The target was a MADS-box domain-containing protein from Euteleostomi, a member of a family of DNA-binding transcription factors. Its site combined a largely hydrophobic set of β-strands with one face of a helix.

Target sequence, possibly a single domain of the protein: MGRKKIQISRIMDQRNRQVTFTKRKFGLMKKAYELSVLCDCEIALIIFNSTNRLFQYASTDMDKRVMV

Starting minibinder, 77 residues: SIIFDALGLKISIEDLRKIAKGKVTVFLFVRKKSGKGEYAAAVFRKDKPDDKIIGDPDILDDQKDLVDDIREFVKQN

Predicted starting complex, target first:
Amino acid sequence: MGRKKIQISRIMDQRNRQVTFTKRKFGLMKKAYELSVLCDCEIALIIFNSTNRLFQYASTDMDKRVMV
Amino acid sequence: SIIFDALGLKISIEDLRKIAKGKVTVFLFVRKKSGKGEYAAAVFRKDKPDDKIIGDPDILDDQKDLVDDIREFVKQN
């Protein structure tokens, strides 16, 4: 079995997905921050990606309560 | 692991990881700062069309733009 141009295309697609995911993740976190200020509420987001990696955002008061 | 109890719930990150099961998943937690401590929690999963909502759904109605963005995020990633 030989490697083909399809293998290279899959690698480039994975990189594009990672960049897009990171960009959209930051967009969600920014909107959550803006809404926490505008609506005077505490917001937390816990995000898992397709490789089971964890990303989290919490407003300042909620972040203090997560750590122990 | 980190125990997340900002809403008075004893939920660990590992419990949330079990729910995600290697799929793109977003957990949203909202609590009002005003007097009553009203809250909502929701989970949005790529391969599960049913969103689960706990607590007061009216709180999530105030966050509809964020919820819509989360649903699109999960669908596209």

All structures and outcomes here were computed rather than measured, so every effect on binding is a prediction.

At the start, the binder's third strand paired through its backbone with target E42, A44, I46 and F48. Its first helix covered target F48, its second helix lay along the target helix from F21 to L35, and its first strand touched target A44 and M62. Each mutant was made by swapping binder residues in the incumbent, the best design up to that point.

The first mutant combined I2L, I3Y, R17Y and D62Y, which were predicted to help this binder. Binder positions 2 and 3 had lacked stable contacts. Now L2 met target K64 and V66, Y3 lay against target M67, and the backbones of Y3 and S1 paired with target R65 and M67. Binder Y17 lost the arginine's hydrogen bond to target N52 but added target L54, while Y62 only grazed target C39. The added strand pairing plausibly contributed, though no swap was tested alone. All four were carried forward.

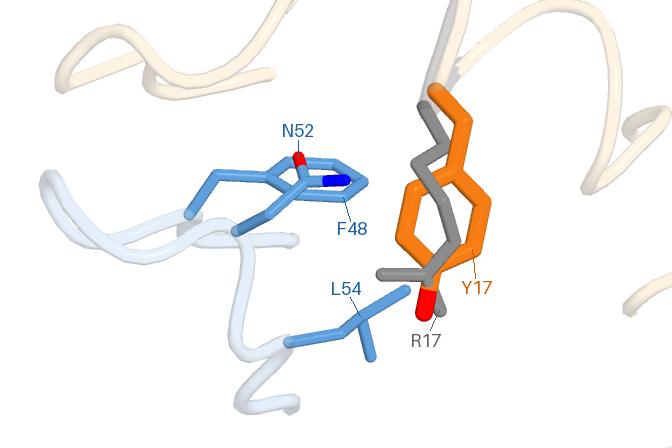
R17Y, with the old side chain in gray, the new one in orange, and target F48, N52 and L54 in blue. Throughout, dashed lines are the polar contacts of just the one model drawn; the text goes by what most predictions agree on, which may be fewer bonds.

Per the model, A6L moved binding neither up nor down appreciably. The alanine had touched target M62, and leucine reached target I46 as well. However, binder L2 lost target K64 and binder L7 lost target I43, perhaps offsetting the extra hydrophobic contact. The incumbent stayed.

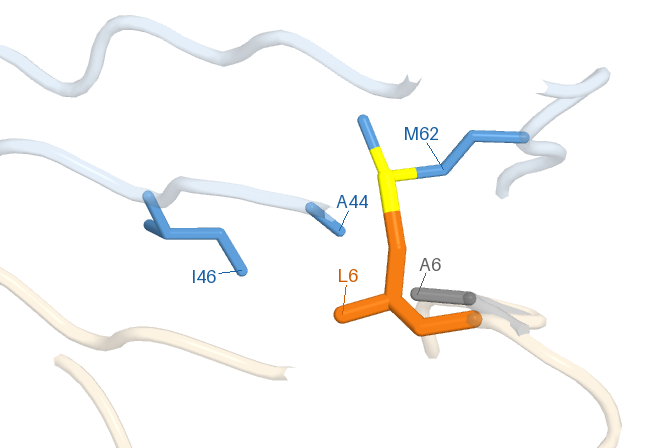
A6L beside target A44, I46 and M62.

Following F4Y, K33V and F73E, the target was predicted to be bound less well than by the incumbent. Binder F4 had nestled among target I46, L54, Q56, M62 and K64. Tyrosine kept only I46 and added A44, suggesting that its hydroxyl fitted poorly. Binder V33 lost target E42, and E73 traded contact with target K25 and I47 for a salt bridge to target R24. Any of these could have mattered, and none was kept.

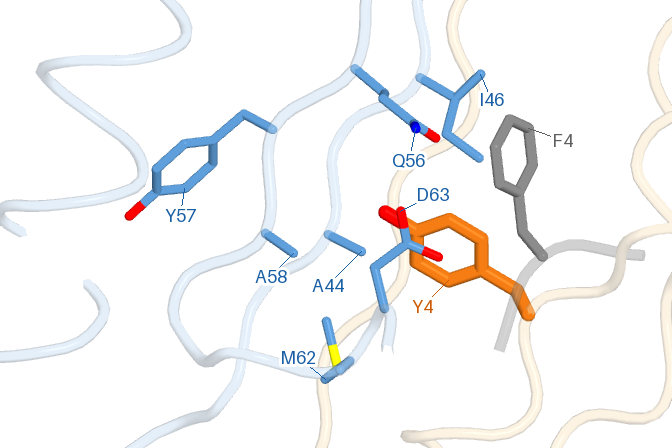
F4Y with nearby target residues, including A44, I46, Q56 and M62.

With L2I, Y3E, V26Y and I70A, the binder was expected to bind far less tightly. The first strand lost its backbone bonds to target R65 and M67, and the small A70 scarcely reached target L28, where isoleucine had rested. Binder Y26 extended beyond target I47 to L28 and L45, apparently without compensating. The mutant was dropped.

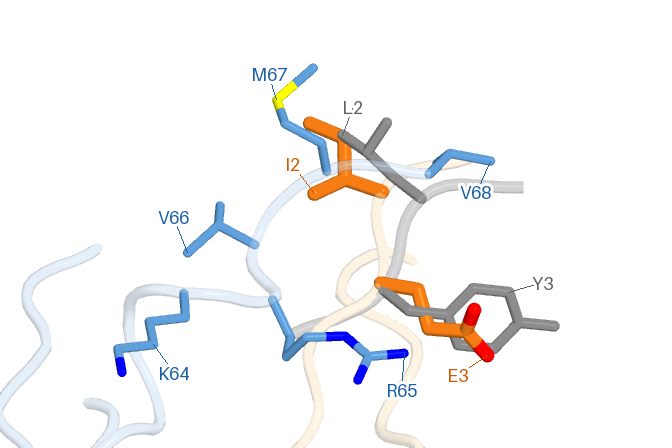
Y3E and L2I along target K64 to V68.

The swaps L7R, L16V and D69E seemed, in the model, to hurt binding. Binder L7 had lain against target E42, I43 and A44, whereas arginine found no lasting partner. The shorter V16 kept target F48 but lost I46, and E69 touched target K31 without the former salt bridge. Lost hydrophobic packing was one likely cause, and the incumbent stood.

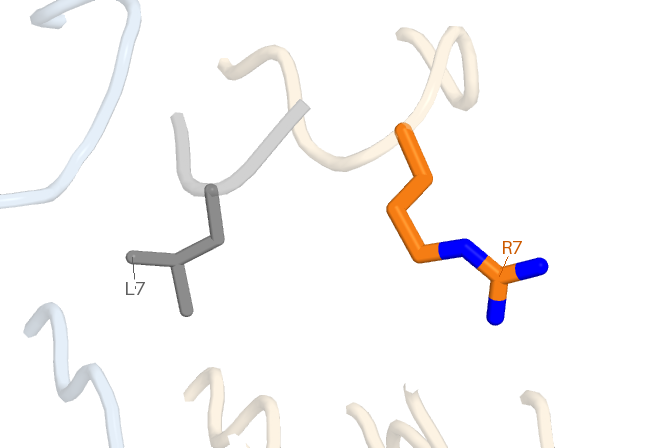
L7R, with the old binder laid onto the new pose and no target residue near enough to draw.

The D5L, L16I, K23Y and T25K mutant showed poorer predicted binding. Binder D5 had made a backbone bond to target D63 and a salt bridge to target R65, and the uncharged leucine made neither. Binder I16 lost target I46, as valine had. Position 23 remained peripheral and K25 preserved the backbone bond to target F48, so suspicion fell mainly on the first two swaps. Nothing was retained.

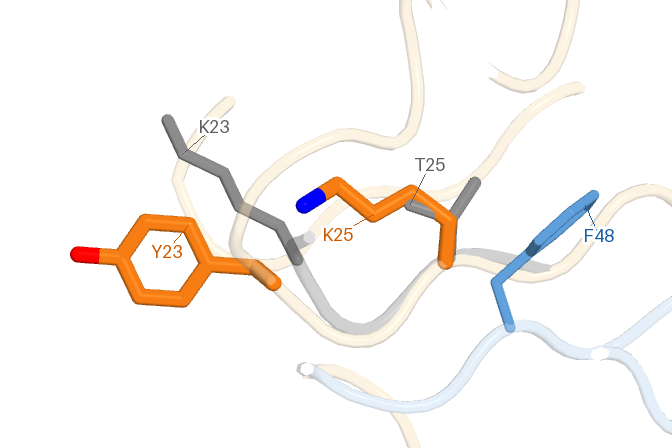
T25K and K23Y near target F48.

For this binder, A20K was predicted to be roughly neutral. Lysine kept the alanine's contact with target F48 and added a hydrogen bond to target N52, but binder Y17 and G22 both let go of N52. The new bond appeared merely to replace existing interactions, and the incumbent kept its alanine.

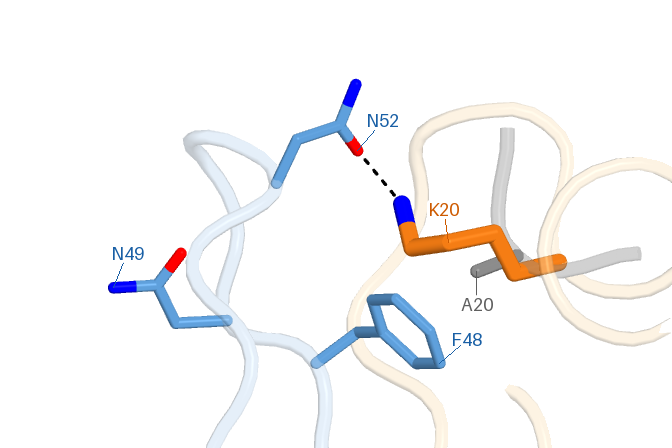
A20K beside target F48, N49 and N52.

After D5E, L7T, Y62K and F73A, modelled binding moved downward. The ring of binder F73 had spanned target F21, R24, K25, L28 and I47, while alanine reached only R24. Binder T7 lost the leucine's contacts, and E5 kept the salt bridge to target R65 but not the backbone bond to target D63. Position 62 still just brushed target C39. Removing the ring was a plausible cost, though not an isolated one, and the mutant was set aside.

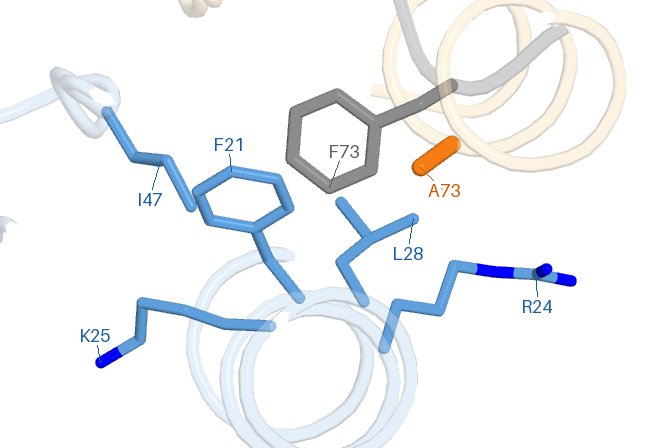
F73A facing target F21, R24, K25, L28 and I47.

Following D61L, the target was predicted to be bound better than by the incumbent. Neither aspartate nor leucine made a persistent target contact from this spot in the binder's second helix, so the contacts did not explain the gain. An effect on the binder's own fold was possible. This mutant became the incumbent.

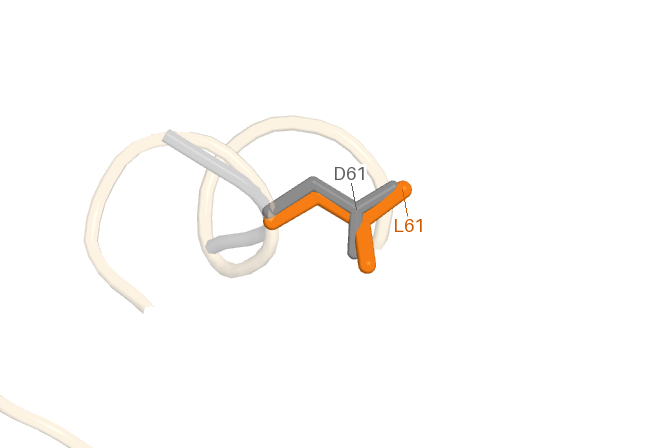
D61L, with no target residue close enough to draw.

With F4Y, Y17F, F27V and I70E, the binder was expected to bind far less tightly. It could no longer be placed reliably on the target, so no new contacts could be read. Previously, binder F4 and F27 had shared target I46, Y17 and F27 had shared target F48, and I70 had met target L28. Shrinking a ring and adding polar groups may have disrupted several hydrophobic patches at once. The swaps were discarded.

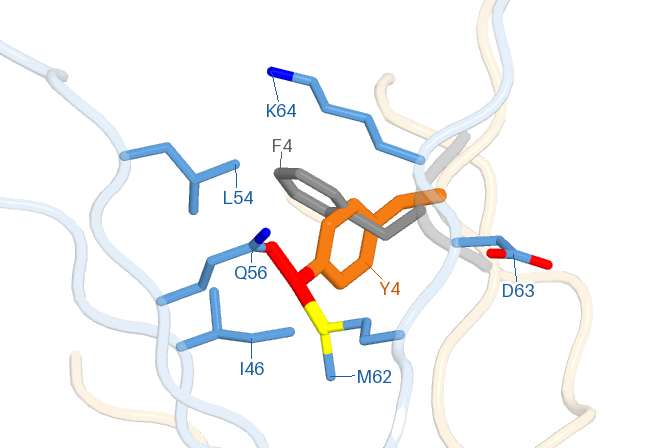
F4Y among target I46, L54, Q56 and M62 to K64.

Together, G37S, Q63A and N77Q seemed to help predicted binding. Binder loop position 37 had no regular target partner before or after, A63 only skimmed target L35, and Q77 touched target F21 as asparagine had. Elsewhere, binder Y62 settled against target C39 and L66 gained target L28, while F29 lost target I46 and F73 lost target K25. The second helix may have seated better, but no single swap could take the credit. All three entered the incumbent.

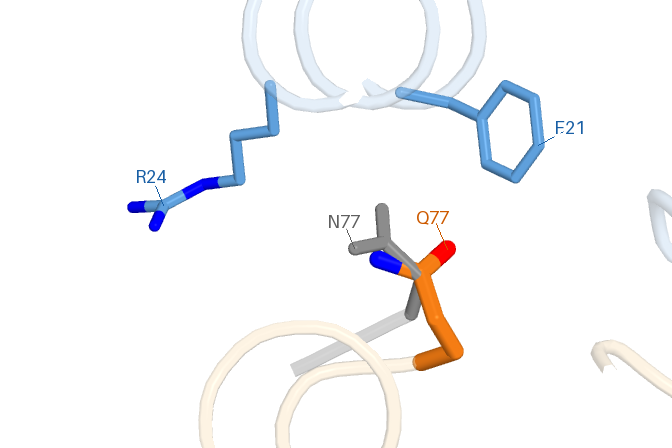
N77Q beside target F21 and R24.

The L2F, F4V, L7Y and L66F mutant showed poorer computed binding. Binder V4 hardly reached target I46, F2 lost the leucine's hold on target V66, and the backbone bonds to target R65 and M67 disappeared. Binder Y7 exchanged target I43 and A44 for M62. On the second helix, F66 added target L45, which apparently could not make up for a loosened first strand. The incumbent remained.

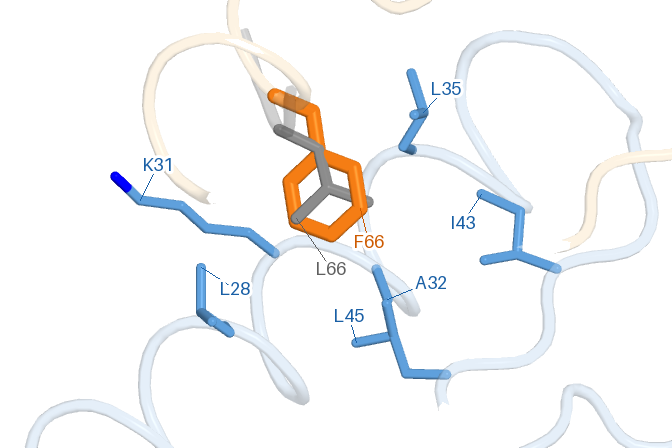
L66F among target L28, K31, A32, L35, I43 and L45.

For this binder, D5L, Y17K, G22D and Q76S were predicted to hinder binding greatly. Leucine at position 5 again lost target D63 and R65, and the neighbouring strand pairing came undone. Binder K17 kept target F48 without the tyrosine's reach to N52 and L54, and D22 lacked the glycine's backbone hydrogen bond to target N52. Binder S76 still bonded to target R24, making it the least likely culprit. None was adopted.

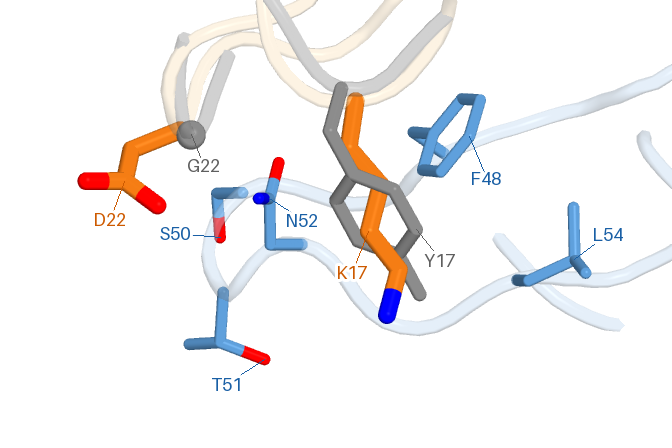
G22D and Y17K near target F48, S50, T51, N52 and L54.

Per the model, Y3E, D5E, A6E and Y17S moved binding sharply downward. No trustworthy arrangement of the complex emerged. In the incumbent, binder Y3 had covered target R65 to M67, D5 had bonded to target D63 and R65, and A6 had touched target M62. Glutamates probably suited this partly hydrophobic stretch poorly, despite its basic residues, and serine offered little to replace the ring against target F48. The mutant was dropped.

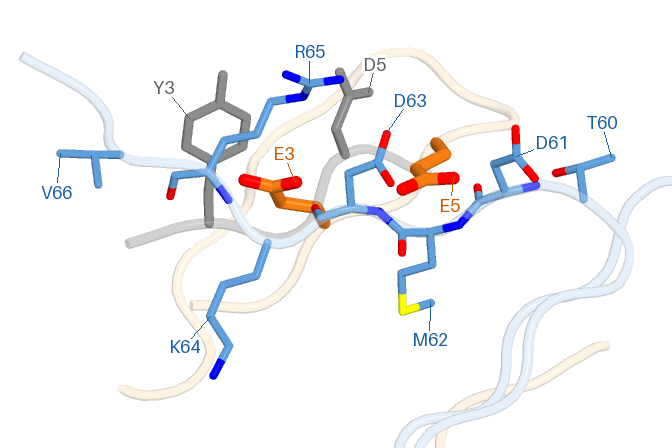
Y3E and D5E, with the mutant laid onto the incumbent's pose beside target T60 to V66.

With F4M alone, the binder was expected to bind less tightly. Methionine kept target I46 but lost L54, Q56, M62 and K64. The effect spread along the strand, as binder S1 and Y3 lost their backbone bonds and L2 left target V66. Hydrophobicity alone thus seemed insufficient: the rigid phenyl ring probably anchored the strand. F4 stayed.

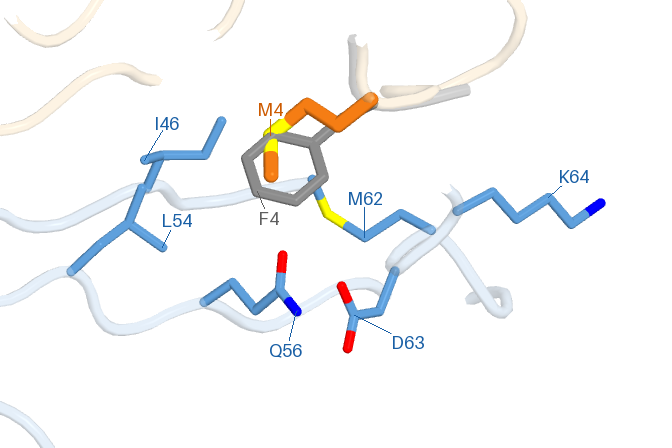
F4M among target I46, L54, Q56 and M62 to K64.

The combination of S1N, L7Y, K23E and F29I seemed to hurt modelled binding. Binder N1 lost the backbone bond to target M67, and Y7 held none of the leucine's contacts with target E42 to A44. Binder I29 preserved both pairing and packing with target A44, and E23 stayed at the fringe, so the first two swaps were the likelier causes. The incumbent was unchanged.

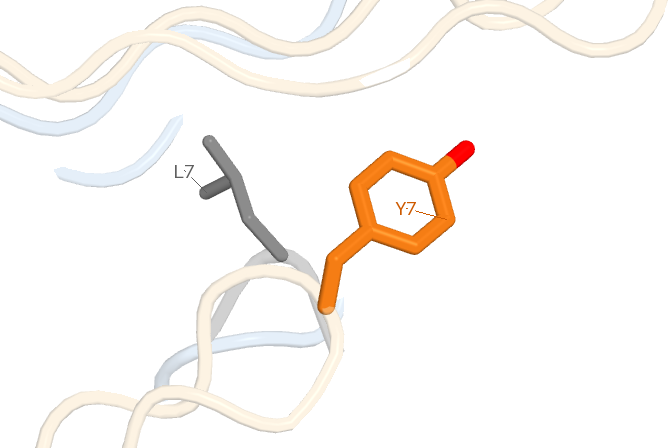
L7Y, with the old binder laid onto the new pose and no target residue within drawing range.

The best design overall carried I2L, I3Y, R17Y, G37S, D61L, D62Y, Q63A and N77Q. It was predicted to bind far better than the start, with a confidently modelled interface.

Final sequence: SLYFDALGLKISIEDLYKIAKGKVTVFLFVRKKSGKSEYAAAVFRKDKPDDKIIGDPDILLYAKDLVDDIREFVKQQ

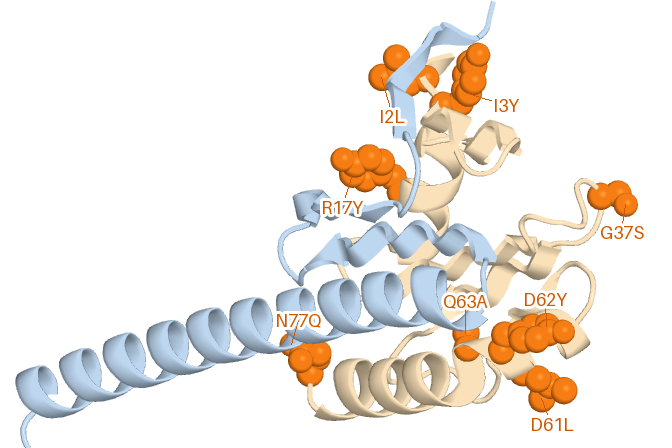
The final complex, with the target in pale blue, the binder in pale orange and side chains that differ from the start as orange spheres.

The predictions favored a binder that paired backbones with two target segments, using its third strand and the following loop along target D40 to F48, and its first strand along target D63 to M67. Binder F4 had the clearest support, since methionine alone weakened predicted binding and every mutant with tyrosine or valine there also fell behind. Evidence from grouped swaps pointed to leucine at binder positions 2, 7 and 16, tyrosine at 3 and 17, and aspartate at 5, opposite target R65. Against the target helix, the favored design used hydrophobic binder L66, I70 and F73 around target L28, with binder D69 forming a salt bridge to target K31. Away from the interface, leucine was preferred to aspartate at binder position 61.

The predictions disfavored mutants that unpaired the first strand or put smaller or charged residues in place of the large hydrophobic ones. They also gave no reward for extra contacts at binder positions 6 and 20, where each gain came with losses nearby.